Student: A proline set in a helix, with small alanines nearby, marks this site on an Abi-like protein from Pseudomonadota. The binder is a nanobody.

Target sequence: MILIFQMMPMNWSDLEKHFSSARLSRYRASCAGDEVKAATAYVNNMLLAEAMMPMLSVLEIALKNGIHRRLSALYHRADWWEAWASDQAFAWQSREVASAKNKLQRRSEAATTDKIVAELAFGFWSSLFNGSFQTVLWKDLRLVFPRCPKHQRKRQTISSALNLIRNLRNRVFHHEQLLWLTPSLLDLHMKGTEVIGWLDPQLVPWLAQYDRLPATWAISQGYGFG

Starting nanobody: QVQLVESGGGVVQPGRSLRLSCAASGFTGDVYYMGWYRQAPGKQRELVASILVDGGFKNYADSVKGRFTISRDNSKNTMYLQMNSLKPEDTAVYYCATVLKGRGRMKLYWGQGTQVTVSS

Predicted structure:
Amino acid sequence: MILIFQMMPMNWSDLEKHFSSARLSRYRASCAGDEVKAATAYVNNMLLAEAMMPMLSVLEIALKNGIHRRLSALYHRADWWEAWASDQAFAWQSREVASAKNKLQRRSEAATTDKIVAELAFGFWSSLFNGSFQTVLWKDLRLVFPRCPKHQRKRQTISSALNLIRNLRNRVFHHEQLLWLTPSLLDLHMKGTEVIGWLDPQLVPWLAQYDRLPATWAISQGYGFG
Amino acid sequence: QVQLVESGGGVVQPGRSLRLSCAASGFTGDVYYMGWYRQAPGKQRELVASILVDGGFKNYADSVKGRFTISRDNSKNTMYLQMNSLKPEDTAVYYCATVLKGRGRMKLYWGQGTQVTVSS
């Protein structure tokens, strides 16, 4: 005898109780009021957020370490941020480093250069490509992207790509919808993978082994909804 | 313009084999991803097997691992699914899916599906 096990459904009012009508309203509206489809879309959004993590992790870690190597070389010291201590142009960056040191101190951790680099948020690293640093940093920071094609290896192009990824990272971290973005989540994932390839093209096929986004995107985009 | 055409479905007895084909035409960009999905009546669509074209990395659902093999013929823009040791649980409409990479954009396309029925 074959036993058939069915999933226990949650009704829409229970979902709204725990996740709020405000959060769920976009899913309901985008599914024309179909609560079953909206609940499925909410679950698919969680699975899409999960699938984005390998690309986001590889990009952030490889980027910050690449910048760290280039700035260490530029300033001839591993704690290169100390060269900025009296420079008003880097006042915000110096405050971010001070905040990172304070966080390490609160955790009773030594503020080594490696720990400070790890503690600094993505926004710190992306800010170094802002227009205000064109003259001071870009000549050296472009070397973080040795495989970026010559016609694309411009400060503004790199800064725009990193800002797109920062915004995407923030949406994922804040549990926002990823299903109905412009440019699409698939386009943003492709951009992130392209940036990874600019850092080191060997990372791309290595990351691909763990990349479930195309498959998860396909599930989320139509035939599963009806 | 872009067309994905599945073929090779049919009715077979348990333990037998089928080979599905998905032919892609009408596009000028690069193929990024190809996959086979299936949907049984009353169930959600599930991934069966896929290829990420760069690197040739294949992925299989646990329920088909060791029985199904995905492959690709680059010269014909055709993807295959070899399905061995078929079970009644494999009964479904099988769809191919392709993600194409154009100029700065990627787009997902689906085929119309082919029925596979495994019954005694």

How should I read the comparisons?

Tutor: The structures, and whether each change helps or hurts binding, are computed predictions that no measurement has confirmed. Each mutant is built from and compared with the incumbent, the best design so far. Numbering is sequential along each chain rather than by an antibody scheme, and the target residues we discuss are all numbered above 180.

Student: What happens with the binder's Tyr32 to Arg in CDR1, together with Met106 to Lys in CDR3?

Tutor: Predicted affinity falls sharply. Met106 lies against the target's Leu186 and Met190, with its backbone hydrogen-bonded to Asp187, while Tyr32 only grazes His189, Asp211 and Pro214. The mutant cannot be placed reliably. Positive charge may suit this largely nonpolar surface poorly, but neither change can be blamed alone.

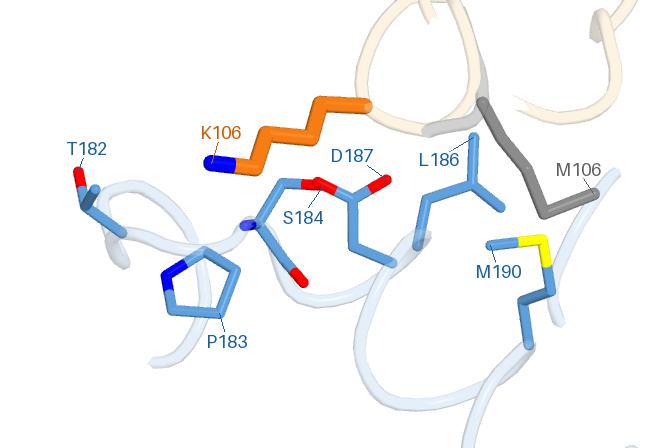
Met106 to Lys, laid onto the earlier pose, with the old side chain gray, the new one orange, and target residues including Leu186, Asp187 and Met190 blue. Only one of the repeated predictions is pictured each time, with dashes for its possible hydrogen bonds; the discussion ignores those that don't recur across predictions.

Student: And Leu52 to Gly, in CDR2?

Tutor: That scores below the starting design. Leucine rests on the target's Ala208 and on Pro214, the proline you mention, whereas the mutant has no dependable pose. Glycine removes the side chain and frees the backbone, so it may leave the loop too loose.

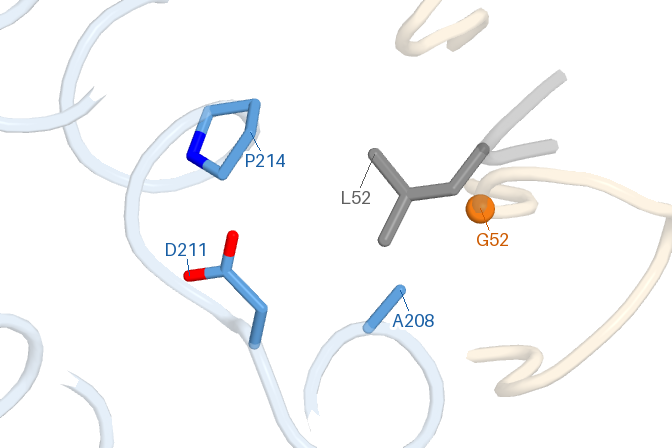
Leu52 to Gly, beside the target's Ala208, Asp211 and Pro214.

Student: What about Leu52 to Ile?

Tutor: Predicted affinity rises, making this the incumbent. Isoleucine keeps the contact with Pro214 but not Ala208. Elsewhere, the binder's Tyr32 now hydrogen-bonds to Asp211 and leans on Pro214, and its Trp110 reaches Gly222. Branching nearer the backbone may help the neighboring residues settle onto the target.

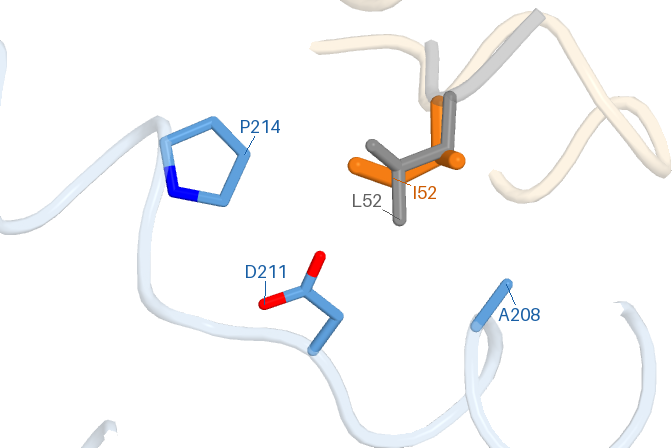
Leu52 to Ile, beside the target's Ala208, Asp211 and Pro214.

Student: How does Leu108 to Tyr fare, in CDR3?

Tutor: It scores far below the incumbent. Leu108 fits against Trp217, Ala218 and Gln221 on a target helix. Tyrosine yields no trustworthy pose, so I can only infer that its broad, rigid ring needs more room than there is.

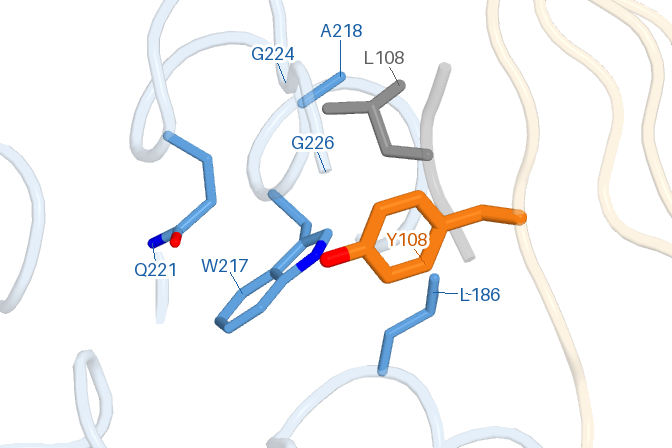
Leu108 to Tyr, with target residues including Trp217, Ala218 and Gln221.

Student: Suppose Asp54 to Ser, in CDR2, comes with Leu108 to Val.

Tutor: Predicted affinity is much lower. Asp54 only brushes the target's Ala208, and valine shortens the side chain that meets Trp217, Ala218 and Gln221. With the mutant's placement uncertain, the contacts cannot tell us which change is responsible.

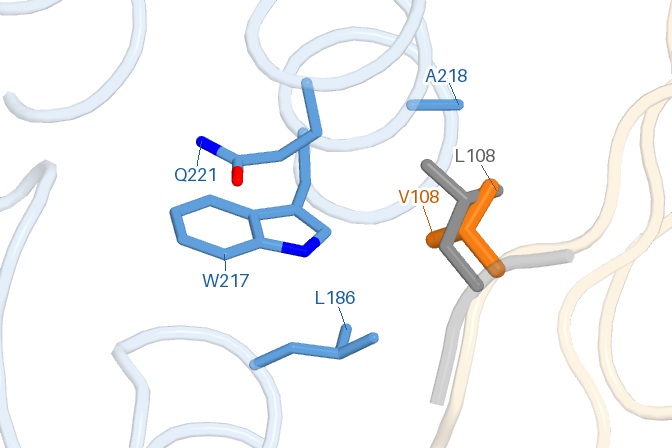
Leu108 to Val, near the target's Leu186, Trp217, Ala218 and Gln221.

Student: What does Met106 to Ser do?

Tutor: It scores about level, so the incumbent stays. Serine gives up methionine's packing against Leu186 and Met190, but keeps the backbone hydrogen bond to the target's Asp187 and adds one through its hydroxyl. The binder's Tyr32, Arg45 and Leu47 gain packing, while the Tyr32 bond to Asp211 and the salt bridge from its Arg105 to Asp187 disappear. Gains and losses seem to cancel.

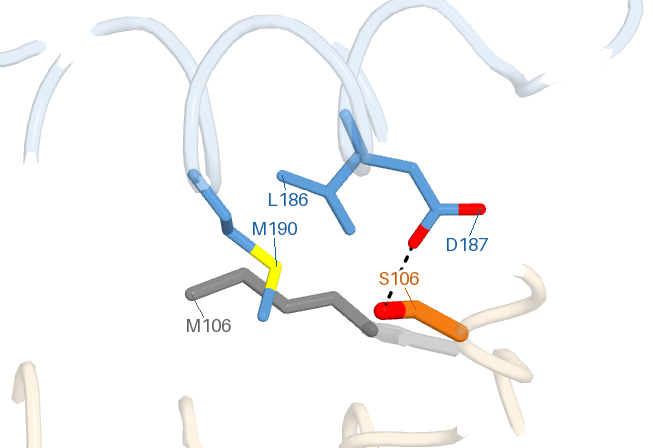
Met106 to Ser, with the target's Leu186, Asp187 and Met190.

Student: And Tyr33 to Val, in CDR1?

Tutor: That is predicted to diminish binding greatly. The tyrosine covers the target's Pro214 and Ala215, and with valine no convincing pose emerges. Aromatic rings stack well against proline, and valine is probably too short to supply a similar surface.

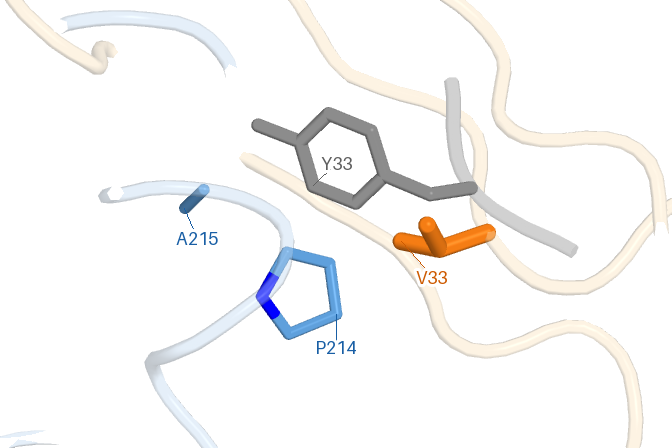
Tyr33 to Val, beside the target's Pro214 and Ala215.

Student: What about Gly55 to Val in CDR2, plus Val99 to Ile in CDR3?

Tutor: This mutant scores above the incumbent, and both changes carry forward. Gly55 has no lasting contact, whereas valine reaches the target's Pro205 and Ala208. Ile99 keeps the contact with Leu186 and extends to Pro214. The added nonpolar surface plausibly outweighs the loss of Tyr32's hydrogen bond to Asp211, though the credit cannot be divided between the changes.

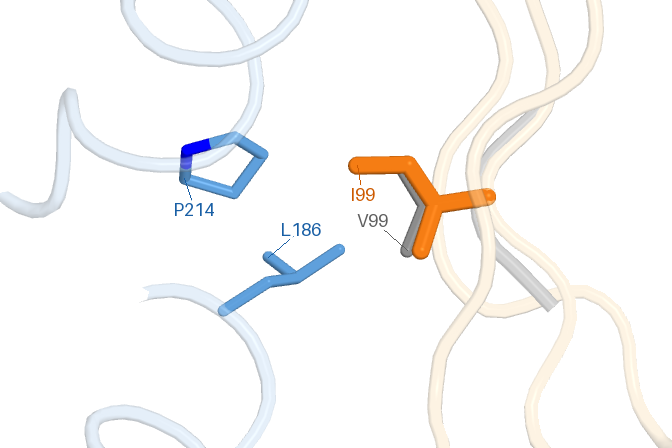
Val99 to Ile, with the target's Leu186 and Pro214.

Student: How do Met106 to Ser and Leu108 to Val behave together?

Tutor: The pair is predicted to boost binding, and both join the incumbent. Ser106 again trades nonpolar packing for a side-chain hydrogen bond to the target's Asp187. Val108 keeps Ala218 and Gln221 but lets go of Trp217. The pose shifts: the binder's Leu47 meets Ala215, its Tyr37 leaves Ala218, and its Arg105 holds Asp187 by a backbone hydrogen bond instead of a salt bridge.

Earlier, Ser106 alone is neutral, and Val108 alongside Ser54 does very poorly. Their value therefore seems to depend on the surrounding residues, perhaps because two smaller side chains let CDR3 reseat itself.

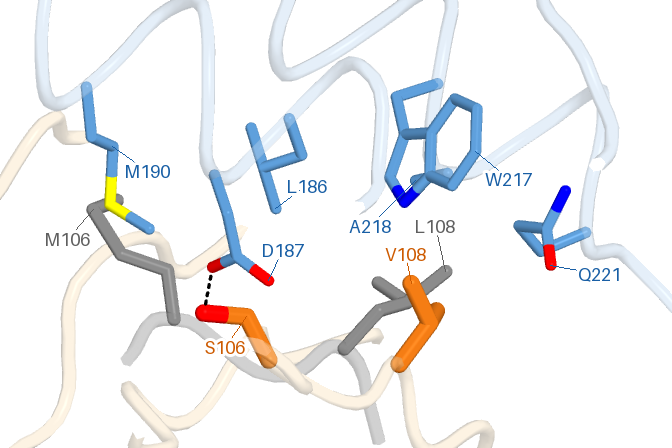
Met106 to Ser and Leu108 to Val, with target residues including Asp187, Trp217, Ala218 and Gln221.

Student: What follows from Ser106 to Arg?

Tutor: Predicted affinity falls steeply. Arginine replaces serine's hydrogen bonds to the target's Asp187 with a salt bridge, touches Ser184 and makes a backbone hydrogen bond to Trp217, while the binder's Arg105 loses its backbone bond to Asp187. Those contacts do not readily explain so large a drop. Close hydrogen bonding between the loop and Asp187 may matter more than an opposite charge on a long side chain.

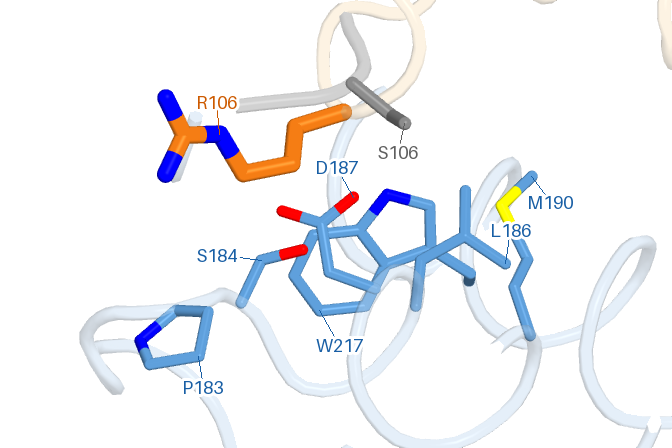
Ser106 to Arg, with target residues including Ser184, Asp187 and Trp217.

Student: And Ile52 to Pro?

Tutor: Predicted affinity is essentially unchanged, and isoleucine stays. Proline loses the contact with the target's Pro214 and makes no stable replacement. The binder's Tyr32 also leaves Pro214 and its Arg105 loses the bond to Asp187, but its Val55 gains Ala208 and its Arg45 gains Tyr223. Since proline is tolerated and glycine scores lower, position 52 may matter more for shaping the loop than for touching the target.

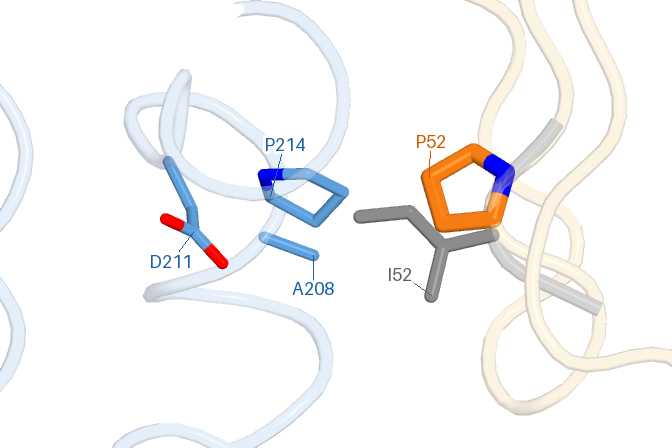
Ile52 to Pro, beside the target's Ala208, Asp211 and Pro214.

Student: How does Val108 to His compare?

Tutor: Its predicted affinity is far lower. Histidine still touches the target's Ala218 but loses Gln221, and the binder's Tyr37 regains Ala218. That modest rearrangement hardly accounts for the result. Taken with tyrosine, it suggests that a polar ring fits poorly against this helix.

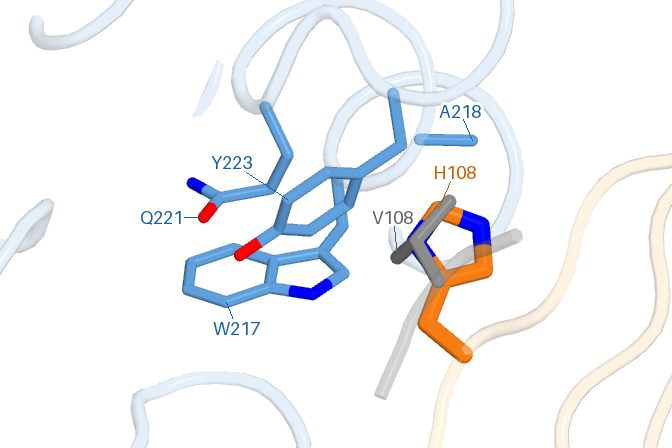
Val108 to His, near the target's Trp217, Ala218, Gln221 and Tyr223.

Student: What about Tyr32 to Phe, with Phe57 to Tyr in CDR2?

Tutor: The mutant scores about the same as the incumbent, and neither change is kept. Phe32 lies against the target's Met190 and Pro214 just as tyrosine does. Tyr57 keeps Ala208 and adds Gln209, and the binder's Arg45 meets Ile219. Both rings survive, so the hydroxyls appear to matter little, unless their effects offset each other.

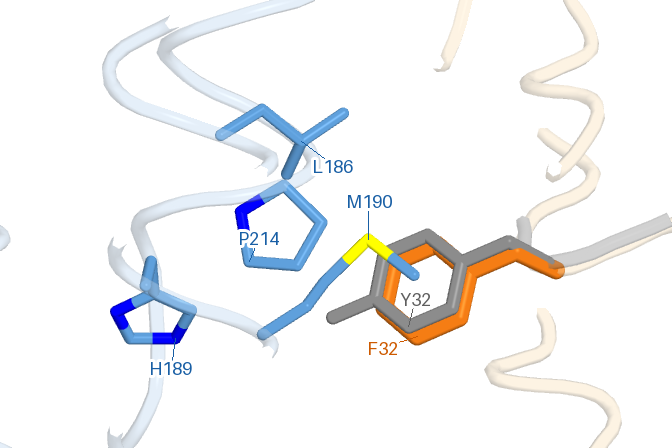
Tyr32 to Phe, with the target's Leu186, His189, Met190 and Pro214.

Student: And Phe57 to Val?

Tutor: Predicted affinity is higher, and this becomes the incumbent. Phenylalanine contacts only the target's Ala208, while valine nestles against Pro205, Ala208 and Gln209. The binder's Ile52 now reaches Ala208 too, and its Asn59 hydrogen-bonds to that alanine's backbone. The smaller side chain probably lets CDR2 lie closer to the helix.

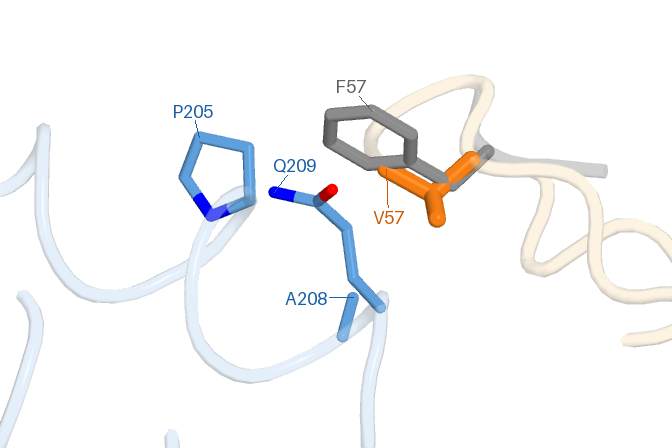
Phe57 to Val, beside the target's Pro205, Ala208 and Gln209.

Student: Which design comes out best overall?

Tutor: This last incumbent, which scores far above the start and has a confidently modelled interface. It carries Leu52 to Ile, Gly55 to Val, Phe57 to Val, Val99 to Ile, Met106 to Ser and Leu108 to Val.

Its sequence: QVQLVESGGGVVQPGRSLRLSCAASGFTGDVYYMGWYRQAPGKQRELVASIIVDVGVKNYADSVKGRFTISRDNSKNTMYLQMNSLKPEDTAVYYCATILKGRGRSKVYWGQGTQVTVSS

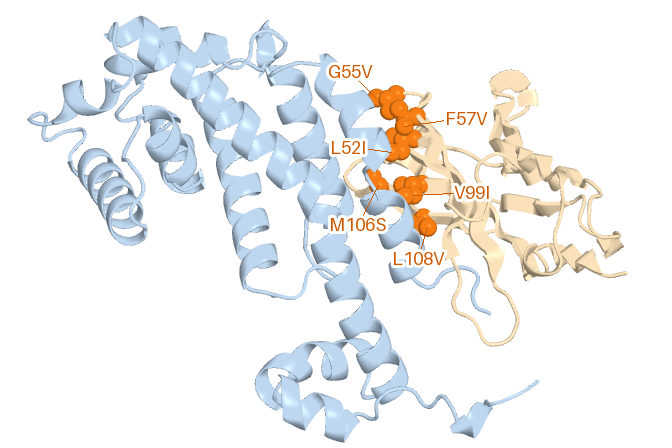
The whole final complex, with the target pale blue, the binder pale orange and the side chains that differ from the start as orange spheres.

Student: So what does this target want from a binder?

Tutor: The predictions favor close nonpolar packing along its helices. Around the target's Pro214, that means aromatic rings at binder positions 32 and 33, with Ile99 alongside. At Pro205, Ala208 and Gln209, it means compact, branched residues at 52, 55 and 57, supported by the hydrogen bond from Asn59. The framework contributes too, with Tyr37 and Trp110 bonding to the backbones of the target's Ala215 and Ala218. In CDR3, the favored pairing is a small hydrogen-bonding serine at 106, facing Asp187, and valine at 108, facing Ala218 and Gln221.

The predictions argue against glycine at 52, trading the ring at 33 for valine, polar rings at 108 and a long, positively charged side chain at 106. Arg32 and Ser54 remain suspect, though each appears only alongside another change.